Side-chain swaps in a minibinder for a luciferase-like protein

The target is a luciferase-like domain-containing protein from Pseudomonadota.

Target sequence: MDIEIIFEPDLHPNEIAEIAVKPEKYGIRALWSSNYHQNWDAFISLVPAAQKTSKILLGPLAVSPFEMHPLKMANSILTLNELADGRAIIAVGGGGGTLGAMKYSCVKDSCPDYPI

Starting binder sequence: SKRVRIRVRVDGREVAPSIGDEDLSDPFVDAFFRNFVRKVRAEAAQLAAEGGGELSEEELQRRLEDIARRAFKEAREEAREEAAREEAAAQ

This is the structural model for those sequences.
Amino acid sequence: MDIEIIFEPDLHPNEIAEIAVKPEKYGIRALWSSNYHQNWDAFISLVPAAQKTSKILLGPLAVSPFEMHPLKMANSILTLNELADGRAIIAVGGGGGTLGAMKYSCVKDSCPDYPI
Amino acid sequence: SKRVRIRVRVDGREVAPSIGDEDLSDPFVDAFFRNFVRKVRAEAAQLAAEGGGELSEEELQRRLEDIARRAFKEAREEAREEAAREEAAAQ
């Protein structure tokens, strides 16, 4: 069984990074940042954590095409993926893509539509 | 102490436990995740051994939520105790 954690990004990104080392140590699959408008940015808040970890998957949950143009979304997740050495993930939802929101992992060898 | 909200997913199913006014010291965070993951994995394995794969989607969701909430509460309590012992031993 896979265990994943969703943080509300109301912590400083450096604090998220310090915490993220422990979930990774104990085999948690993914660290999600909750995409909520009153909190820190869900992509940028994970940048320090991406650089301090080596195995855990990281990414925003969830990002809506009504909120963020798909090309900007792609640019943002591919940038995070580069910083995370292929460990970026994204949950796409809201705005009509609700319960069926596509989730995908941008592990370098498993995400050919986003070449690194 | 900062208020921290953590939600948990088990096999893609979201549950919503939270940590309130907790000092996020390194010993506490280490003990919390160690104990939490151990407890969730043990109870999830027990559920699978009891034929959990034959449960309806609704019942499986309820069982996993119960597992996660209990593990979270117990792991938090144990982590508080472990962190306090480590602090005392370091004096």
């Amino acid at each position: 069984m896979d265990i994943e954690i969703i943080f509300e990004p109301d912590l400083h990104p450096n604090e998220i990074a310090e915490i993220a080392v422990k979930p990774e140590k104990y085999g948690i699959r993914a660290l999600w940042s909750s995409n909520y408008h009153q909190n820190w940015d869900a992509f940028i808040s994970l940048v320090p954590a991406a650089q301090k970890t080596s195995k855990i998957l990281l990414g925003p949950l969830a990002v809506s095409p009504f909120e963020m143009h798909p090309l900007k979304m792609a640019n943002s997740i591919l940038t995070l993926n580069e910083l995370a050495d292929g460990r970026a993930i994204i949950a796409v939802g809201g705005g009509g893509g609700t319960l069926g929101a596509m989730k995908y992992s941008c592990v370098k060898d498993s995400c050919p539509d986003y070449p690194i | 102490s900062k208020r921290v909200r953590i939600r948990v997913r088990v096999d893609g199913r979201e549950v919503a436990p939270s940590i309130g006014d907790e000092d996020l010291s390194d010993p506490f965070v280490d003990a919390f995740f160690r104990n939490f993951v151990r407890k969730v994995r043990a109870e999830a394995a027990q559920l699978a051994a009891e034929g959990g794969g034959e449960l309806s989607e609704e019942e499986l969701q309820r069982r996993l939520e119960d597992i996660a909430r209990r593990a979270f509460k117990e792991a938090r309590e144990e982590a508080r105790e472990e962190a306090a012992r480590e602090e005392a031993a370091a004096q």

All structures and outcomes here are computed predictions, and none has been tested by experiment.

Trial 1. What does Lys2Gly + Arg9Leu + Leu64Lys do to the starting binder?

Result: Computed binding goes down, so the start remains the running best. On the binder's strand, Leu9 keeps the backbone hydrogen bond to target Glu4 but replaces arginine's salt bridge with packing. Binder Lys64 settles against target Met1. The contacts do not reveal which swap is costly.

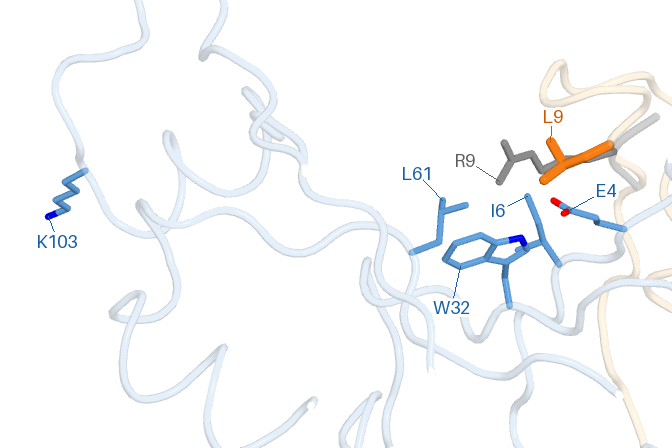
Arg9Leu near target Glu4 and Ile6, with the old side chain gray, the new one orange and target residues blue. Dashes in these pictures mark polar contacts in a single prediction; a bond that most other predictions lack is treated as absent in the text.

Trial 2. How does Val8Thr + Leu24Ile + Arg34Ile fare?

Result: Predicted binding is far weaker, with no reliable placement of the binder. Previously, its Val8 grazes target Ile3, Glu4 and Ile5, its Leu24 grazes target Ile19, and its Arg34 rests on target Tyr26. A polar threonine may suit the largely greasy strand site poorly, but no swap is isolated.

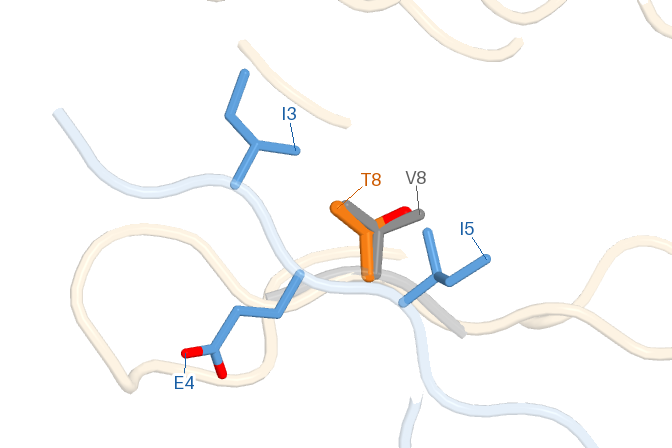
Val8Thr beside target Ile3, Glu4 and Ile5.

Trial 3. What follows from Arg9Thr + Val29Ile + Phe33Leu + Leu47Val?

Result: The modelled interface deteriorates. Binder Thr9 lacks the salt bridge to target Glu4. In the binder's first helix, Ile29 reaches target Ile19, while Leu33 gains target Lys22 and Tyr26 but loses Ile28. Leucine may fill that hydrophobic site less well than phenylalanine.

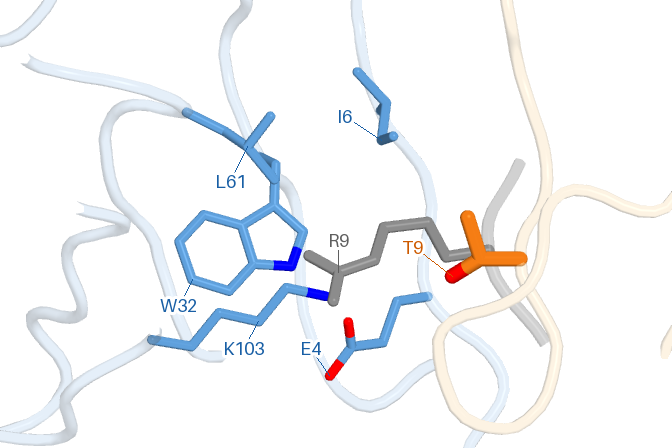
Arg9Thr beside target Glu4 and Ile6.

Trial 4. What happens with Val29Leu + Leu64Lys + Phe72Met + Glu86Ala?

Result: Computed binding goes up, and this becomes the running best. Binder Leu29 spans target Ile19 and Lys22, where valine meets only Lys22. In the binder's second helix, Lys64 and Ile67 now lie against target Met1, while positions 72 and 86 make no lasting contact. The added packing plausibly helps, though no single swap can be credited.

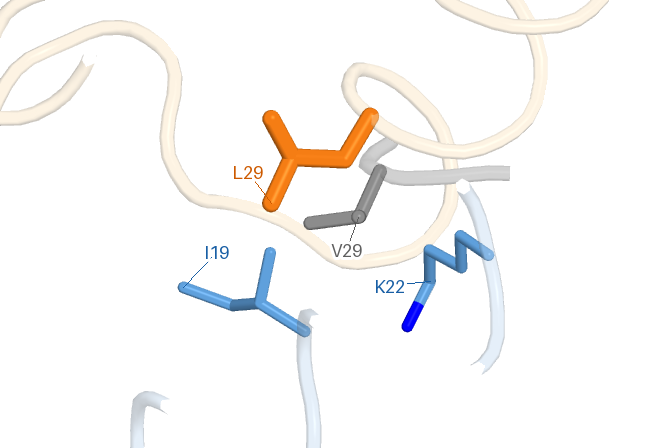
Val29Leu beside target Ile19 and Lys22.

Trial 5. What does Val4Arg + Asp30Met + Phe33Trp + Ala44Phe do?

Result: The set is computed to be unfavorable. Binder Met30 gives up aspartate's salt bridge to target Lys25 and hydrogen bond to target Tyr26, a likely cost of removing the carboxylate. The bulkier binder Trp33 trades target Lys22 for Tyr26, while binder Phe44 meets target Met1 as alanine does.

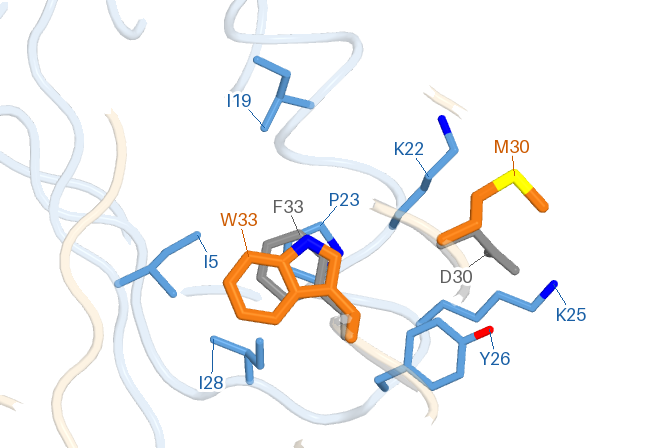
Phe33Trp + Asp30Met among target Ile5, Lys22, Lys25 and Tyr26.

Trial 6. How does Glu14Asp + Phe33Asp + Val37Phe compare with the running best?

Result: Computed binding goes down sharply, and no dependable complex emerges. In the running best, Phe33 and Val37 cover a hydrophobic patch including target Ile3, Ile5, Pro23 and Ile28. Burying a charge there is probably costly, and a ring at binder position 37 may crowd it.

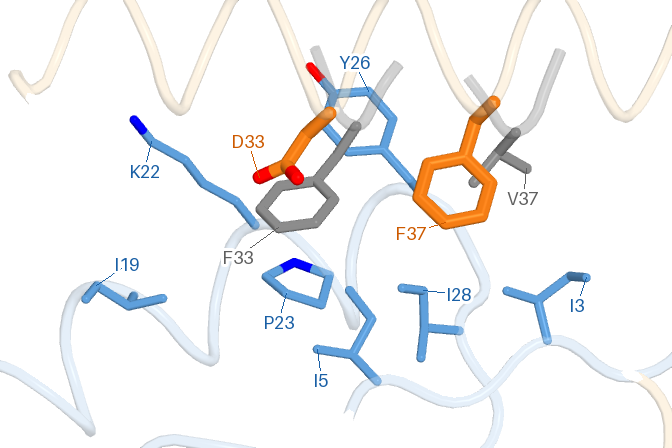
Phe33Asp + Val37Phe among target Ile3, Ile5, Pro23 and Ile28.

Trial 7. What comes of Lys2Gly + Arg5Leu + Asp23Glu?

Result: Predicted binding is about the same, and the swaps are not kept. Binder Leu5 loses the salt bridge to target Asp10 but retains the backbone bond to target Glu8 and packing with target Leu11, suggesting that the charge is dispensable. The other swaps lie in loops without steady target contact.

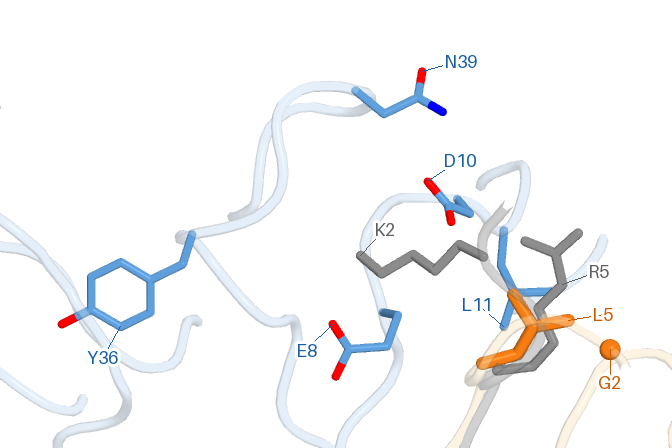
Arg5Leu + Lys2Gly with target Glu8, Asp10 and Leu11.

Trial 8. What about Asp11Ser + Glu14Tyr + Asp26Glu + Phe36Leu?

Result: Computed binding holds roughly level, so the running best stands. Binder Ser11 keeps the backbone pairing with target Asp2 and removes a nearby like charge, but leaves target Met1. Binder Glu26 still bridges to target Lys22, and binder Leu36 still covers target Ile3. Target Ile6 gains packing from binder Tyr14 and loses it from binder Arg7, so gains and losses may cancel.

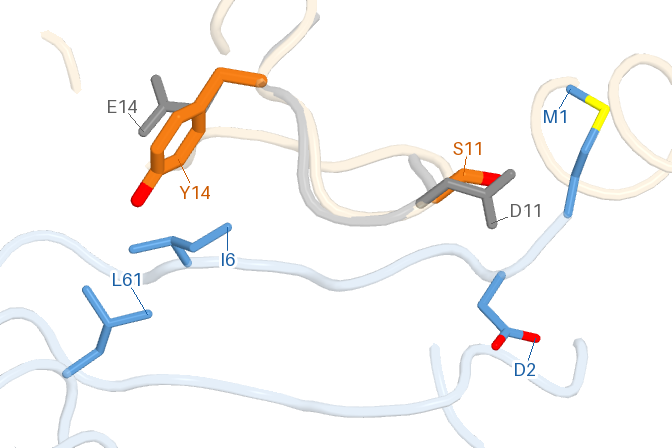
Asp11Ser + Glu14Tyr with target Met1, Asp2 and Ile6.

Trial 9. What is the effect of Lys2Tyr + Arg5Lys + Ile6Val + Val10Asn?

Result: The modelled interface deteriorates greatly. The binder shifts: its Tyr2 now pairs with the backbone of target Asp2 and Glu4, and its Val6 replaces its Arg7 as partner to target Ile6. Polar Asn10 on the binder loses valine's contact with target Met1. The strands seem to pair in a less suitable register.

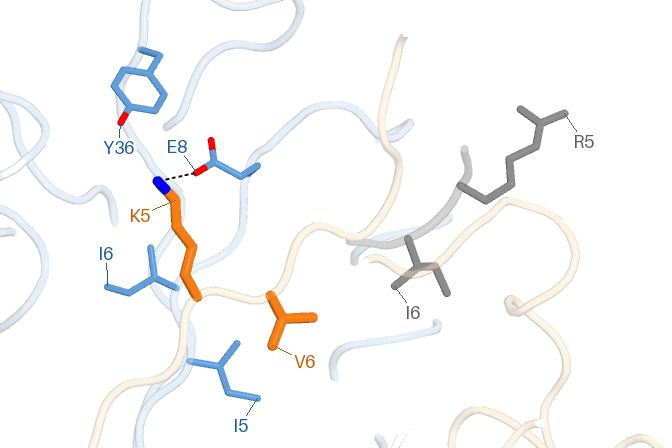
Arg5Lys + Ile6Val near target Ile5, Ile6 and Glu8, with the old binder laid onto the new pose.

Trial 10. How does Asp11Pro + Arg34Leu + Phe36Tyr turn out?

Result: Predicted binding is much weaker. Binder Pro11 loses the hydrogen bonds to target Asp2 and the contact with target Met1. Proline has no backbone NH to donate, so it may fray this end of the strand pairing. Binder Leu34 and Tyr36 keep their respective target partners, Tyr26 and Ile3.

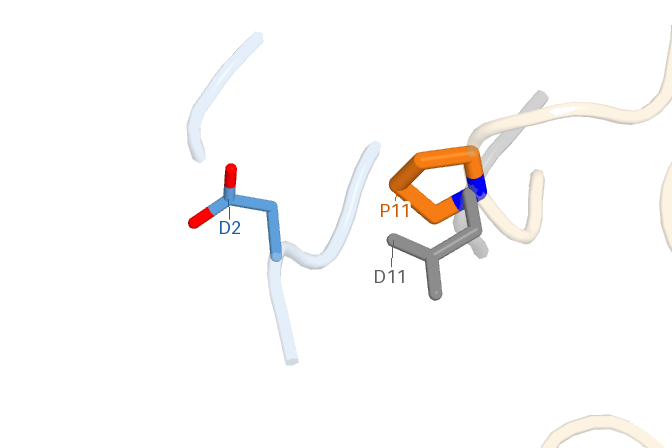
Asp11Pro near target Asp2, with the old binder laid onto the new pose.

Trial 11. What happens with Asp30Lys + Arg41Tyr + Ala44Gly?

Result: The combination is computed to be strongly unfavorable, leaving the binder's position uncertain. Lysine replaces the acid that pairs with target Lys25, probably creating repulsion. The swaps also remove the arginine that bonds to the backbone of target Gly27 and the methyl group resting on target Met1.

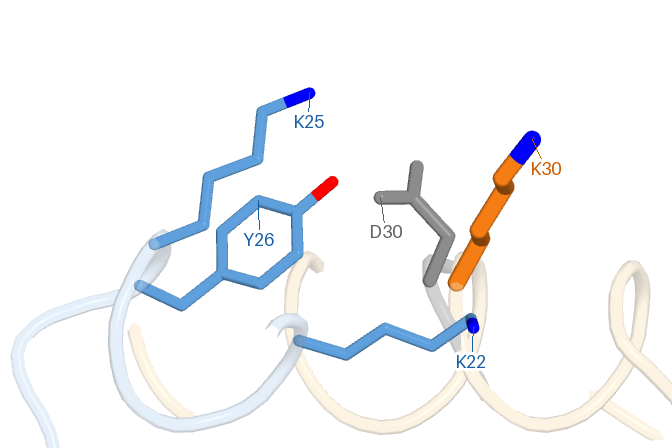
Asp30Lys beside target Lys22, Lys25 and Tyr26.

Trial 12. What does Ile6Trp + Asp11Asn + Asp26His + Phe36Tyr do?

Result: Computed binding goes down steeply. Binder Trp6 keeps target Phe7 but trades Ile19 for Ile5, and binder His26 loses the salt bridge to target Lys22. Binder Asn11 preserves the bonds to target Asp2. Strand bulk, the missing charge pair or tyrosine's hydroxyl near target Ile3 could each contribute.

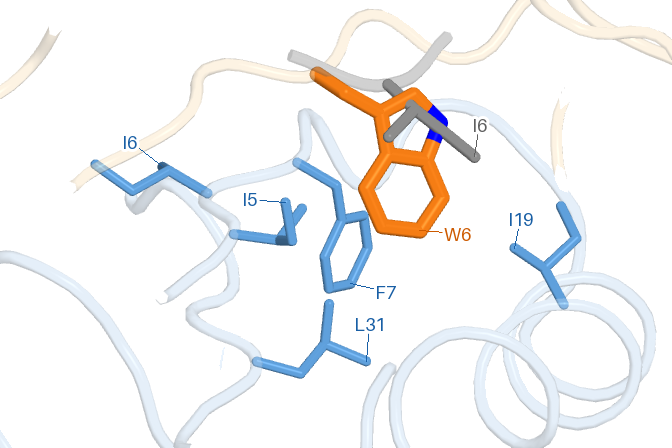
Ile6Trp among target Ile5, Phe7 and Ile19.

Trial 13. How does Lys2Leu + Asp11Trp + Val37Met fare?

Result: Predicted binding is weaker. Binder Trp11 only brushes target Asp2, without the former hydrogen bonds, whereas binder Met37 keeps valine's target partners, Ile3, Tyr26 and Ile28. That makes binder position 11 the likelier cause.

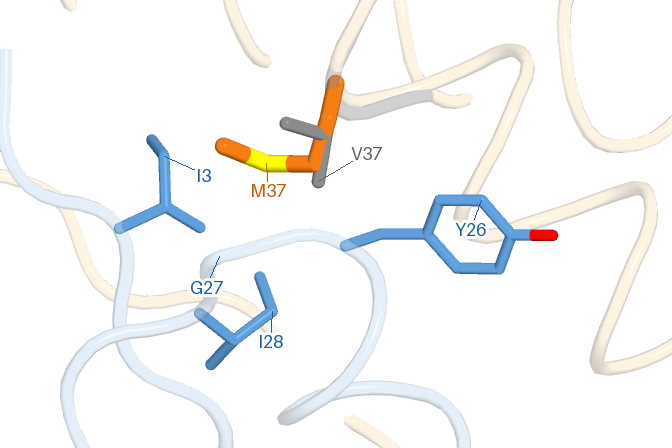
Val37Met among target Ile3, Tyr26 and Ile28.

Trial 14. What follows from Arg9Lys + Val37Ile + Ala44Ile + Lys64Trp?

Result: The modelled interface deteriorates severely. Binder Lys9 keeps the salt bridge to target Glu4, while binder Ile37 loses target Tyr26. The binder's larger Ile44 and Trp64 both meet target Met1 and might crowd it, but the contacts do not explain so large a drop.

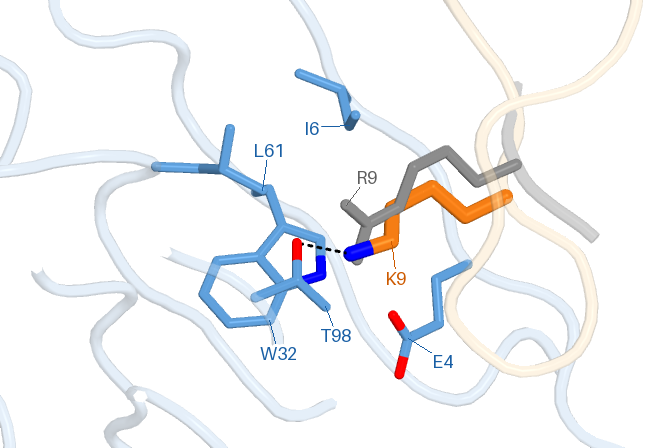
Arg9Lys beside target Glu4, Ile6 and Leu61.

Trial 15. What about Ile6Val + Leu29Phe + Arg41Tyr?

Result: These swaps are computed to be unfavorable. Binder Val6 and Phe29 both lose target Ile19, and binder Tyr41 lacks arginine's hydrogen bond to target Gly27. Binder Arg5 also loses its backbone bond to target Glu8. A looser fit around target Ile19 may be partly responsible.

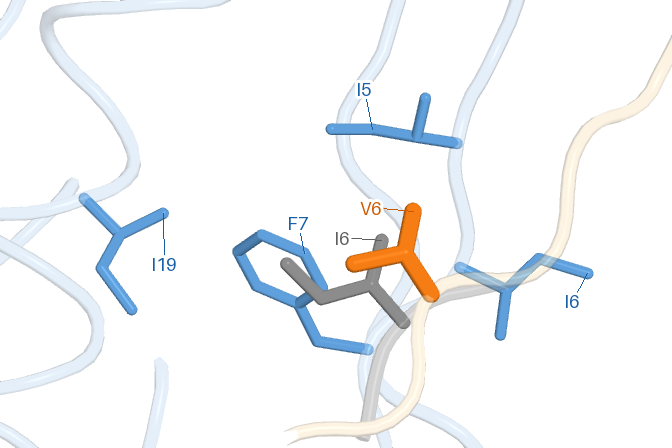
Ile6Val among target Ile5, Phe7 and Ile19.

Trial 16. What comes of Val4Ala + Arg41Lys + Lys64Arg?

Result: Predicted binding is essentially unchanged, and the running best stays. Binder Lys41 gives up the bond to target Gly27 and lies against target Met1, which binder Arg64 no longer holds. That hydrogen bond therefore appears replaceable.

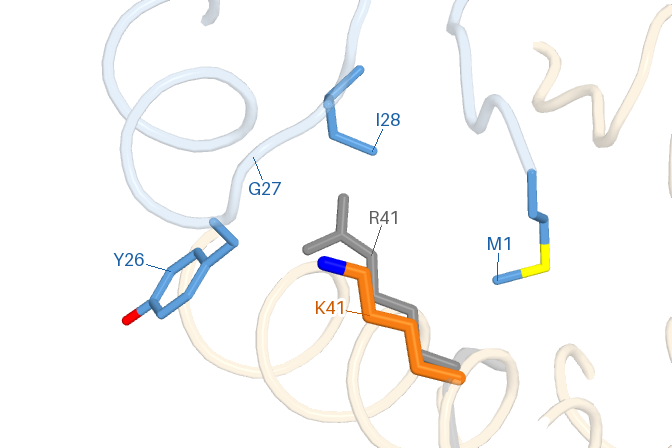
Arg41Lys near target Met1 and Gly27.

Trial 17. What is the effect of Arg9Leu + Asp21Glu + Leu24Met?

Result: Predicted binding is stronger, making this the running best. Binder Leu9 loses the salt bridge but keeps the backbone bond, lying across target Glu4 and Ile6. Binder Met24 grazes target Ile19 as well as Leu11, and binder Glu21 has no steady contact. Arg9Leu also appears in the unfavorable first trial, so the surrounding swaps evidently matter, and the contacts do not identify the source of the gain.

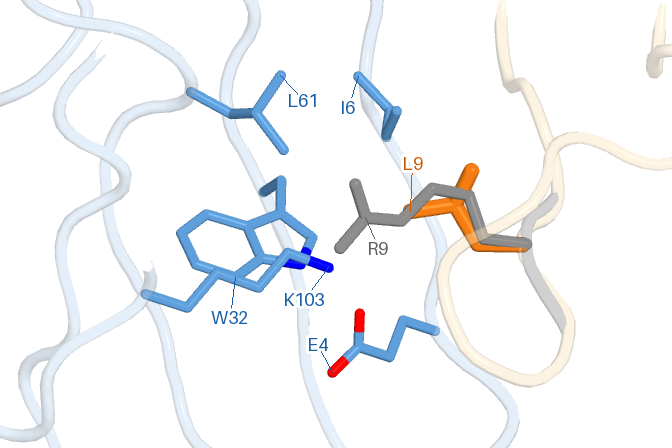
Arg9Leu beside target Glu4, Ile6 and Trp32.

Trial 18. How does Val4Pro + Arg5Leu + Glu54Gln + Arg76Lys turn out?

Result: Computed binding hardly moves, and the swaps are left out. Binder Leu5 again drops the salt bridge to target Asp10 while holding target Glu8 and Leu11. Binder Pro4, like valine, only skims target Glu8, and the remaining swaps make no lasting target contact.

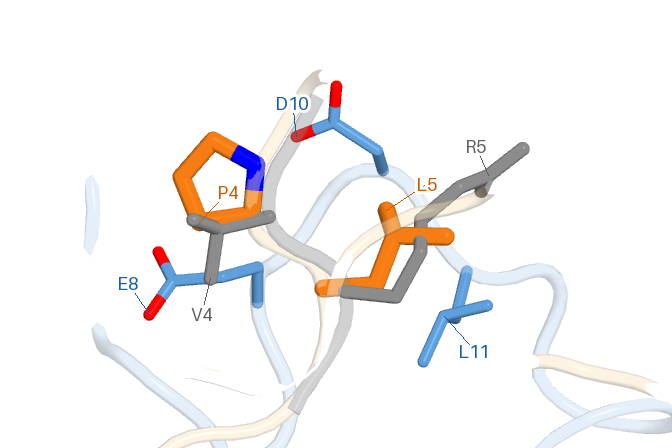
Arg5Leu + Val4Pro with target Glu8, Asp10 and Leu11.

The overall best comes from trial 17, and its predicted binding is far stronger than the start's. It carries Arg9Leu + Asp21Glu + Leu24Met + Val29Leu + Leu64Lys + Phe72Met + Glu86Ala.

Final binder sequence: SKRVRIRVLVDGREVAPSIGEEDMSDPFLDAFFRNFVRKVRAEAAQLAAEGGGELSEEELQRRKEDIARRAMKEAREEAREEAARAEAAAQ

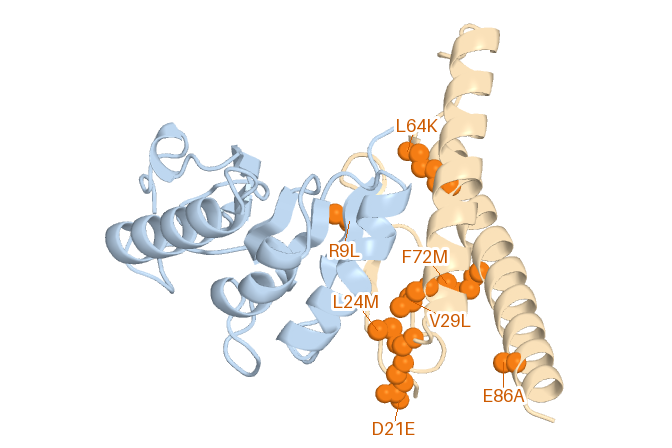
The final complex, with the target pale blue, the binder pale orange and side chains that differ from the start as orange spheres.

The predictions favor a binder whose positions 5, 7, 9 and 11 pair through the backbone with target Glu8, Ile6, Glu4 and Asp2. This pairing seems to matter more than charge: designs tolerate leucine at 5 and serine at 11, and the best has leucine at 9. Those with proline or tryptophan at 11 fare worse.

Over the target's hydrophobic face, the predictions favor binder Ile6, Leu29, Phe33 and Val37, with binder Val10, Ala44 and Lys64 around target Met1. They also favor acids at binder positions 26 and 30, facing target Lys22, Lys25 and Tyr26. They argue against removing those acids, putting a charge at 33, or adding bulk at 6, 37 and 44. Because every trial combines swaps, each of these preferences is an inference.